User: The target is a septum formation initiator family protein from Corynebacterium: MTVTDKDLATVGQQLGRTPRGVLEVSYYTPDGQPAVIKTTPKLEDGTPFPTLYYLTDPRLTAEASRLEVAHVMKWMEARLADDADLARDYRAAHEHYLAERNKIADLGTDFSGGGMPDRVKCLHVLIAYALAEGSQHFRLGTEAVALAAEHAQLRGSAIPADWPSVADLGIDMDQFDFSNT
The starting design is a nanobody: QVQLVESGGGLVQAGDSLRLSCAASGRTSSDDSVGWFRQALGKEREFVAVILGGDDEIYYTDSVKGRFTISRDNAKNTVYLQMNSLKPEDTAVYYCARARSSYDGYAFYSDDFAYWGQGTQVTVSS

A model of the two together, with the target as the first chain:
Amino acid sequence: MTVTDKDLATVGQQLGRTPRGVLEVSYYTPDGQPAVIKTTPKLEDGTPFPTLYYLTDPRLTAEASRLEVAHVMKWMEARLADDADLARDYRAAHEHYLAERNKIADLGTDFSGGGMPDRVKCLHVLIAYALAEGSQHFRLGTEAVALAAEHAQLRGSAIPADWPSVADLGIDMDQFDFSNT
Amino acid sequence: QVQLVESGGGLVQAGDSLRLSCAASGRTSSDDSVGWFRQALGKEREFVAVILGGDDEIYYTDSVKGRFTISRDNAKNTVYLQMNSLKPEDTAVYYCARARSSYDGYAFYSDDFAYWGQGTQVTVSS
């Protein structure tokens, strides 16, 4: 899908600056906003952009930050240590992310993003990646989107109406303290 | 509300080394992205080196790779740029920058950094 001037202008308004290296919009919200862009890993001047899928919708970026303050990343990291299937899924997500980025340009690093494969360091990266590629793979990304949908009531607006729910994923929202978000 | 102060610039000969320091004061986090940019006379500010927040992954612009090393000391709230094998084309004002960033991909542009030092001049004569 090609990037239109209208979409670039909307993304610029969402980011508060001129977007650079945009290859396409990888996800539009149900309410019609661009929300994830795919970026070139290396600009014409050689500047690296390691983040392949970049989250632009302010509702989603603000909620990703709130989930981080509520310690969702620590909760996800602890489960990686205790659940071999989850750890394997997360490593596969990491390898796929690297493979997709390397098809465009090789940065010479095994780093993908968001702390993959062993840490959870940025929910913005995980949410963007899951929204760009769908809910059928990448369990932690699917969970991050589902948490955002539930906590910020974004189902059907910023997040697809048919995205798995926290209940479908077996997540108890009462474990998180959002009072400081 | 972060204040950044660079030091360590000066006039040197081609082939020399310099070490730049950037002391931060105010509210900072080890999850902040930190970096160095430079601006030569009549040119736009350009990316030199960044440590990405959270992951500590390090990136360099191609022209300095292998010659410059970025590091940070979180206990001293200080970021360093060790510059070896300096060339006349490295002549610029060097700025340190700090972002509270959840966006690893844009941490390499000046627009992505919220806090800047006043700059320190590095001049490399041939």
């Amino acid at each position: 899908m090609t990037v239109t001037d209208k979409d670039l202008a909307t993304v610029g308004q969402q980011l508060g600056r001129t977007p650079r290296g945009v290859l396409e919009v990888s996800y539009y919200t149900p309410d019609g906003q661009p929300a994830v862009i795919k970026t070139t890993p290396k600009l014409e001047d050689g500047t690296p952009f390691p983040t392949l899928y970049y989250l632009t919708d302010p509702r989603l970026t603000a909620e990703a930050s709130r989930l981080e303050v509520a310690h969702v990343m620590k909760w996800m990291e602890a489960r990686l240590a205790d659940d071999a299937d989850l750890a394997r899924d997360y490593r596969a997500a990491h390898e796929h992310y690297l493979a997709e980025r390397n098809k465009i340009a090789d940065l010479g690093t095994d780093f993908s993003g968001g702390g993959m494969p062993d840490r959870v360091k940025c929910l913005h990266v995980l949410i963007a990646y899951a929204l760009a590629e769908g809910s059928q793979h990448f369990r932690l990304g699917t969970e991050a989107v589902a948490l955002a949908a539930e906590h910020a009531q974004l189902r059907g607006s910023a997040i697809p109406a048919d995205w798995p729910s926290v209940a479908d994923l077996g997540i108890d929202m009462d474990q998180f303290d959002f009072s400081n978000t | 509300q972060v204040q950044l102060v660079e030091s360590g610039g000066g006039l040197v000969q081609a082939g020399d080394s310099l070490r730049l320091s950037c002391a931060a004061s105010g509210r900072t986090s080890s999850d902040d992205s930190v970096g160095w940019f430079r601006q030569a006379l009549g040119k736009e500010r350009e990316f030199v080196a960044v440590i990405l927040g959270g992951d500590d992954e390090i990136y360099y612009t191609d022209s300095v790779k292998g010659r410059f090393t970025i590091s940070r000391d979180n206990a001293k709230n200080t970021v360093y740029l060790q510059m070896n094998s300096l060339k006349p084309e490295d002549t610029a004002v060097y700025y340190c920058a700090r972002a509270r960033s959840s966006y690893d991909g844009y941490a390499f542009y000046s627009d992505d950094f919220a806090y800047w030092g006043q700059g320190t001049q590095v001049t490399v004569s041939s």
How does it sit on the target?

Advisor: All structures and binding outcomes here are computed, not measured, and numbering is sequential along each chain, without an antibody scheme. The binder's CDR2 gathers around target Phe111 and Lys121. In CDR3, Phe108 and Tyr109 cover the target loop from Leu43 to Pro50, Tyr103 rests against target Tyr54 and His124, and Asp111 and Asp112 pair with target Arg20 and Arg17, respectively.

User: Is D111E in the binder harmful or helpful?

Advisor: Helpful, according to the prediction. Glu111 keeps the CDR3 salt bridge to target Arg20 but no longer packs against Arg17. Binder Thr61 and Asp62 gain hydrogen bonds to the backbone of target Gly46, while CDR2 loses some packing on target Phe111. The longer acid may let the binder settle differently without breaking the charge pair. This candidate becomes the parent sequence.

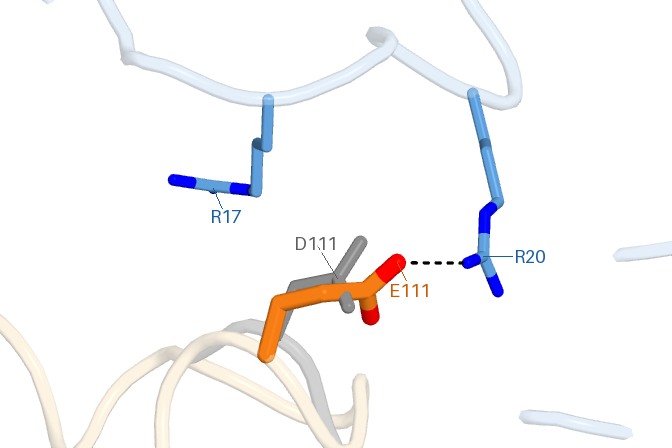
D111E beside target Arg17 and Arg20, with the old side chain gray, the new one orange and target residues blue. Only one of the repeated predictions is pictured each time, with dashes for its possible hydrogen bonds; the text counts only contacts that most of the models share.

User: Does A99T/Y106D bring about stronger binding than the parent sequence has?

Advisor: Yes, stronger binding is predicted. In CDR3, Tyr106 lies against target Cys122 and Val125, whereas Asp106 hydrogen-bonds to target Tyr54. Binder Ser102 gains a hydrogen bond to target Glu68, and binder Glu57 a salt bridge to Lys121, though binder Asp112 loses its bridge to Arg17. A small polar residue may help the loop seat itself. Position 99 has no lasting contact either way, but the credit cannot be divided, and both replacements are carried forward.

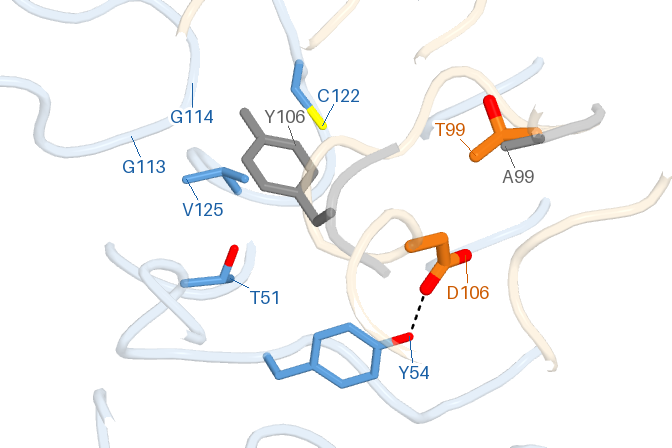
A99T/Y106D, with target Thr51, Tyr54, Cys122 and Val125.

User: How does Y109K/D112Y compare with the parent sequence in affinity?

Advisor: It falls far short in the prediction, with no reliable placement on the target. In the parent, binder Tyr109 lies against target Arg17, Arg20, Leu43 and Phe49, while Asp112 only grazes Arg17. Lysine would remove a ring and put positive charge near arginines, a plausible cause, although D112Y may contribute.

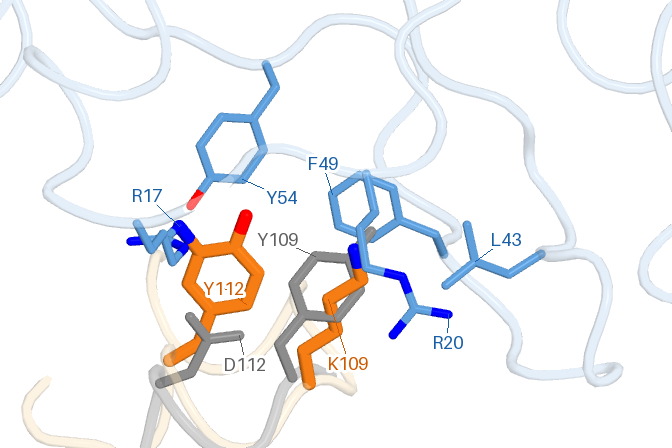
Y109K/D112Y, with target Arg17, Arg20, Leu43 and Phe49.

User: Characterise the effect of L52Y/Y59E on binding.

Advisor: Strongly unfavourable: predicted binding suffers, and no dependable pose emerges. In the parent's CDR2, Leu52 just brushes target Lys121, and Tyr59 packs against target Pro50. Aromatic rings sit well on proline, and glutamate is a poor substitute. The bulkier Tyr52 could also crowd the interface, so either replacement may be responsible.

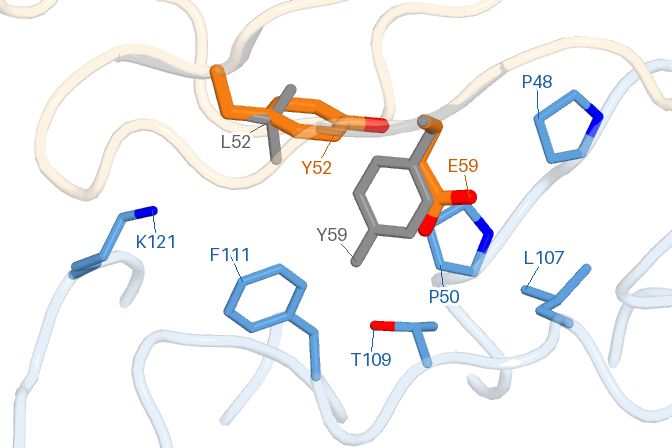
L52Y/Y59E laid onto the parent's pose, with target Pro48, Pro50, Phe111 and Lys121.

User: Would G105P be a step backward for this binder?

Advisor: Yes, modelled binding worsens sharply. Gly105 in CDR3 lightly touches target Phe49, Thr51 and Tyr54, and proline keeps only the touch on Thr51. The binder shifts, its Asp55 and Glu57 let go of target Lys121, and its Lys65 loses a hydrogen bond to the backbone of target Leu107. The loop may need glycine's small size or backbone freedom.

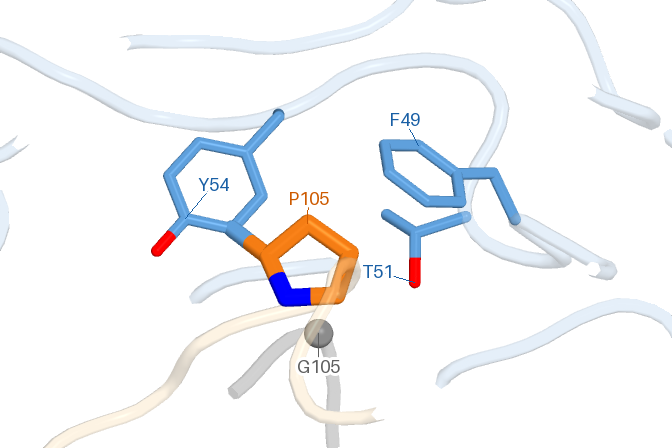
G105P, with target Phe49, Thr51 and Tyr54.

User: What's the binding verdict on D106Y/E111D?

Advisor: Unfavourable, with much weaker binding expected. Tyr106 gives up the hydrogen bond to target Tyr54 and only skims that residue and Phe49. Binder Asp111 still pairs with target Arg20, and Asp112 regains its bridge to Arg17, but the pose moves. Reverting these positions together supports keeping Asp106 and Glu111, without showing which matters more.

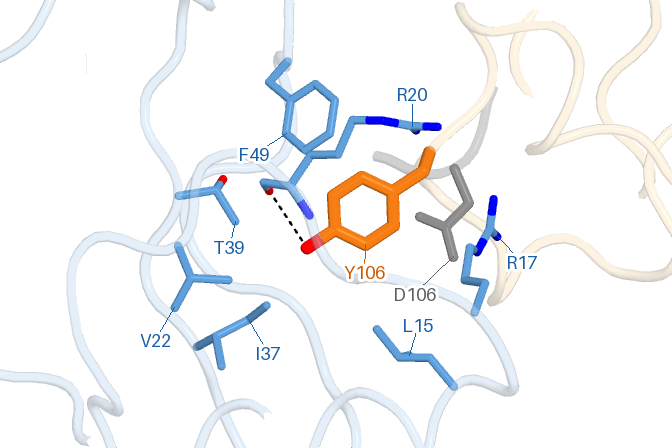
D106Y, with the parent laid onto the new pose, near target Arg17, Arg20 and Phe49.

User: Is A107G harmful or helpful?

Advisor: Very harmful, the prediction suggests. Neither alanine nor glycine at this CDR3 position holds a steady target contact, so direct contacts don't explain it. Binder Asp106 gains a hydrogen bond to target Thr51, but the contacts with target Lys121 from Asp55 and Glu57, and with target Leu107 from Lys65, disappear. Perhaps the alanine helps hold the loop's shape.

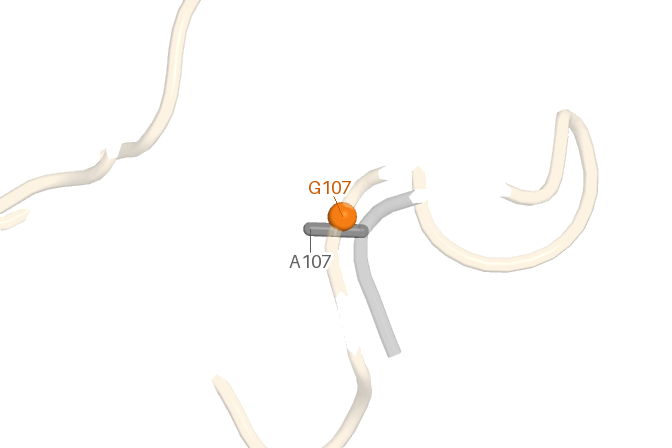
A107G, with no target residue close enough to be drawn.

User: Does I58V give stronger binding than the parent sequence?

Advisor: No, predicted binding is about the same. Ile58 in CDR2 only grazes target Phe111, and the shorter valine has no lasting contact, so there is probably little to lose. The parent keeps isoleucine.

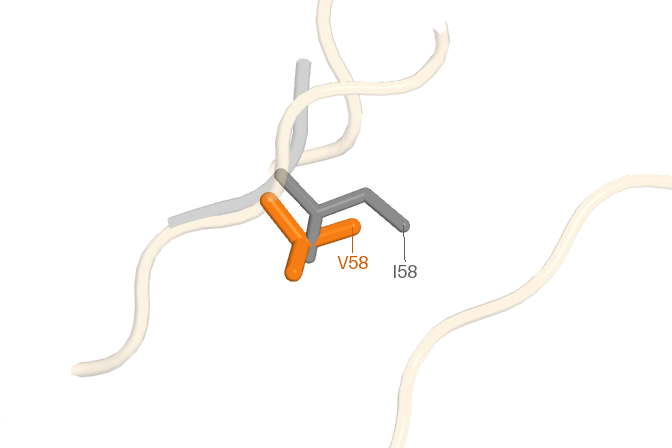
I58V, with no target residue near enough to appear.

User: How does D104K/F108I compare with the parent sequence?

Advisor: Its computed affinity falls well below the parent's. Binder Phe108 covers target Pro48, Phe49 and Pro50, whereas isoleucine merely brushes Thr47 and Phe49. Binder Asp104 packs against target Cys122, which lysine hardly reaches. The pose shifts, and the CDR3 hydrogen bonds to target Glu68 and Tyr54 go. Losing the flat ring and reversing a charge near target Lys121 could both contribute.

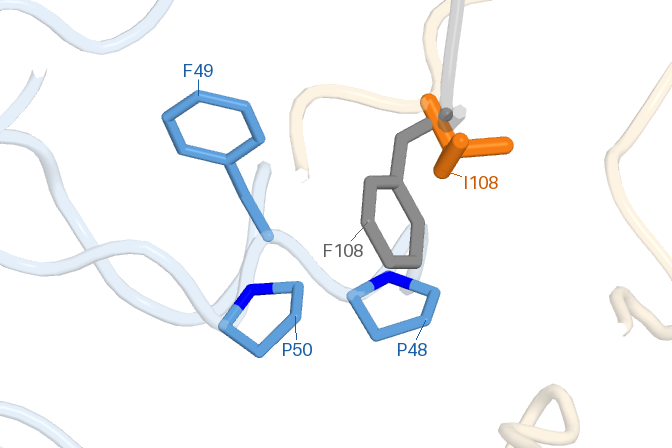
F108I, with target Pro48, Phe49 and Pro50.

User: Characterise the effect of G105H/D106W.

Advisor: Unfavourable: modelled binding suffers badly. Where the binder had glycine's light touch and aspartate's hydrogen bond, His105 now packs against target Tyr54, Cys122 and Val125, and Trp106 against target Phe49 and Tyr54. Yet the pose moves, binder Tyr103 leaves Tyr54, and binder Ser102 loses target Glu68. The large rings appear to gain contact at their neighbours' expense.

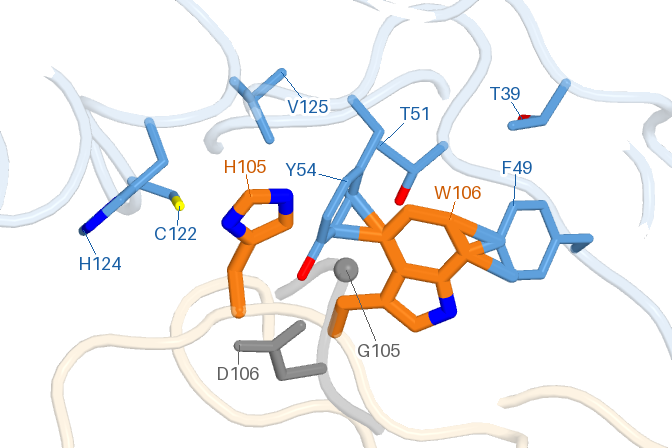
G105H/D106W, with target Phe49, Tyr54, Cys122 and Val125.

User: Would G105N be a step backward?

Advisor: Yes, a large one in the prediction. Asparagine trades glycine's light contacts for equally faint ones with target Thr51, Cys122 and Val125. Again, binder Tyr103 comes off target Tyr54 and binder Ser102 loses Glu68. Asparagine tolerates many of glycine's backbone shapes, so this result, alongside proline and histidine, suggests there is little room for a side chain.

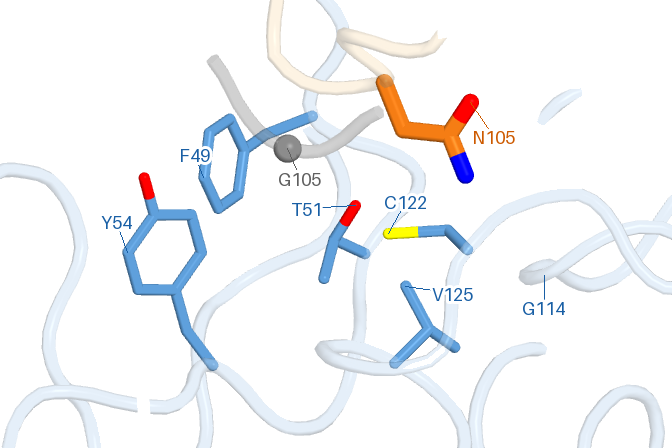
G105N, with target Phe49, Thr51, Tyr54, Cys122 and Val125.

User: What's the binding verdict on I58F/Y109F?

Advisor: Favourable, with stronger binding predicted. Binder Phe58 packs against target Phe111, which isoleucine only grazed. Binder Phe109 lacks tyrosine's hydroxyl and its contact with target Arg17, but stays against Arg20, Leu43 and Phe49. Both rings plausibly suit these largely nonpolar patches, though neither replacement is tested alone. The bridge from binder Glu57 to target Lys121 is lost here too, so it seems dispensable. This candidate becomes the parent sequence.

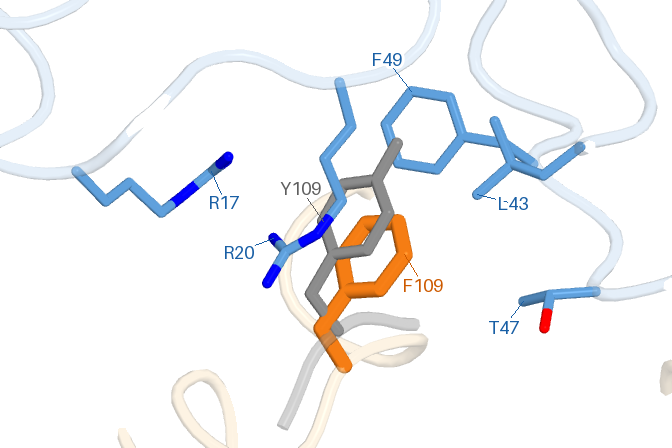
Y109F, with target Arg17, Arg20, Leu43 and Phe49.

User: Is F108D harmful or helpful?

Advisor: Severely harmful, as modelled. The binder loses its packing over target Pro48, Phe49 and Pro50 and adopts a different pose, with Asp108 just touching target Thr51. This single replacement shows that position 108 matters in the predictions, presumably because a small charged group cannot cover that nonpolar surface.

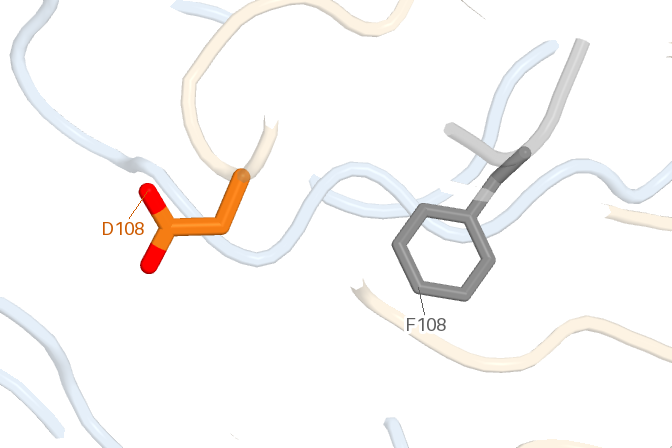
F108D, with the parent laid onto the new pose and no target residue close enough to draw.

User: Does F108R/E111S bind more strongly than the parent sequence?

Advisor: No, predicted binding weakens greatly, and the candidate finds no trustworthy pose. Arginine replaces the ring that covers target Pro48 to Pro50. Serine removes the acid that pairs with target Arg20 and packs against Arg17. Either a poorer nonpolar fit or the lost charge pairing could account for it.

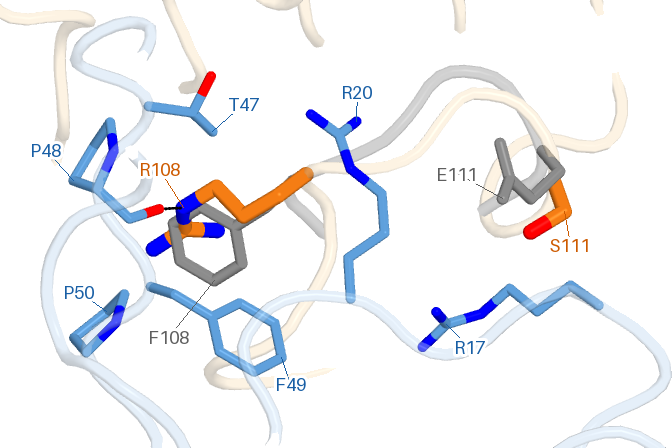
F108R/E111S, with target Arg17, Arg20, Pro48, Phe49 and Pro50.

User: How does S102P/F108G compare with the parent sequence in affinity?

Advisor: It is expected to fall far short. Binder Pro102 has no hydroxyl to continue serine's hydrogen bond to target Glu68. Gly108 only skims target Thr47 and Pro48, leaving the ring's patch largely uncovered. The pose shifts, and binder Asp62 releases target Gly46. This fits the other changes at 108, though proline may add to the loss.

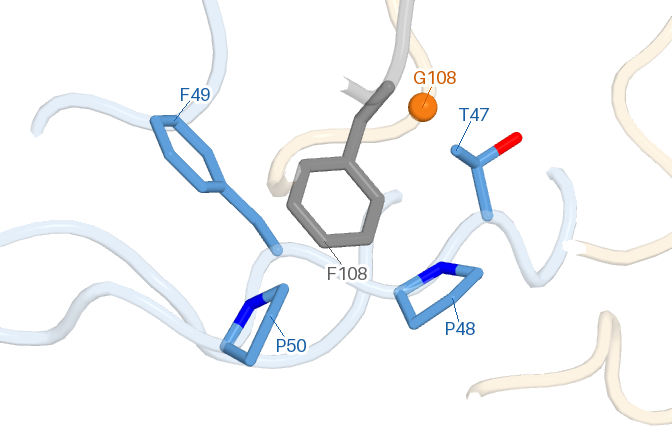
F108G, with target Thr47, Pro48, Phe49 and Pro50.

User: Which design comes out best overall?

Advisor: The one carrying I58F/A99T/Y106D/Y109F/D111E, which has a confidently modelled interface and is predicted to bind far better than the start.
Its sequence is: QVQLVESGGGLVQAGDSLRLSCAASGRTSSDDSVGWFRQALGKEREFVAVILGGDDEFYYTDSVKGRFTISRDNAKNTVYLQMNSLKPEDTAVYYCARTRSSYDGDAFFSEDFAYWGQGTQVTVSS

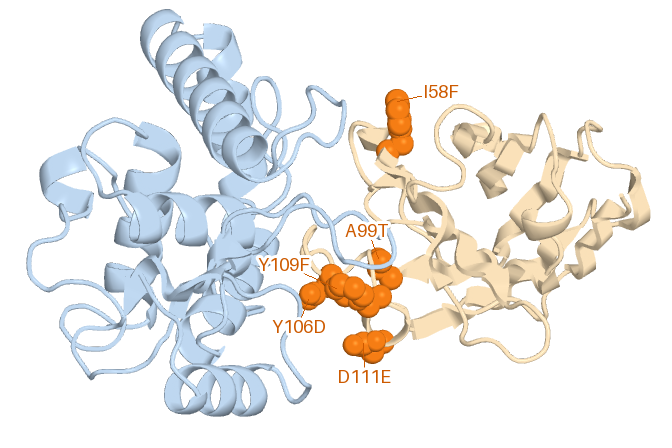
The whole final complex, with the target pale blue, the binder pale orange and side chains that differ from the start as orange spheres.

User: What does this target want from a binder?

Advisor: The predictions favour aromatic rings on its nonpolar patches: binder Phe108 over target Pro48 to Pro50, Phe109 against Leu43 and Phe49, and Phe58 and Tyr59 by target Phe111. The evidence is clearest at 108, where every candidate lacking the ring does much worse.

Around these, they favour an acid at binder 111, preferably glutamate, facing target Arg20, and small polar residues at 102 and 106 to hydrogen-bond with target Glu68 and Tyr54. Binder Tyr103 against target Tyr54 and His124, and framework Thr61 and Asp62 on target Gly46, complete the modelled interface, though none of these is varied.

The predictions also favour leaving binder Gly105 and Ala107 alone, despite their slight or absent contacts. Avoid replacing the interface rings with charged residues, and be wary of bulk at 105 and 106, where extra packing comes with a displaced pose.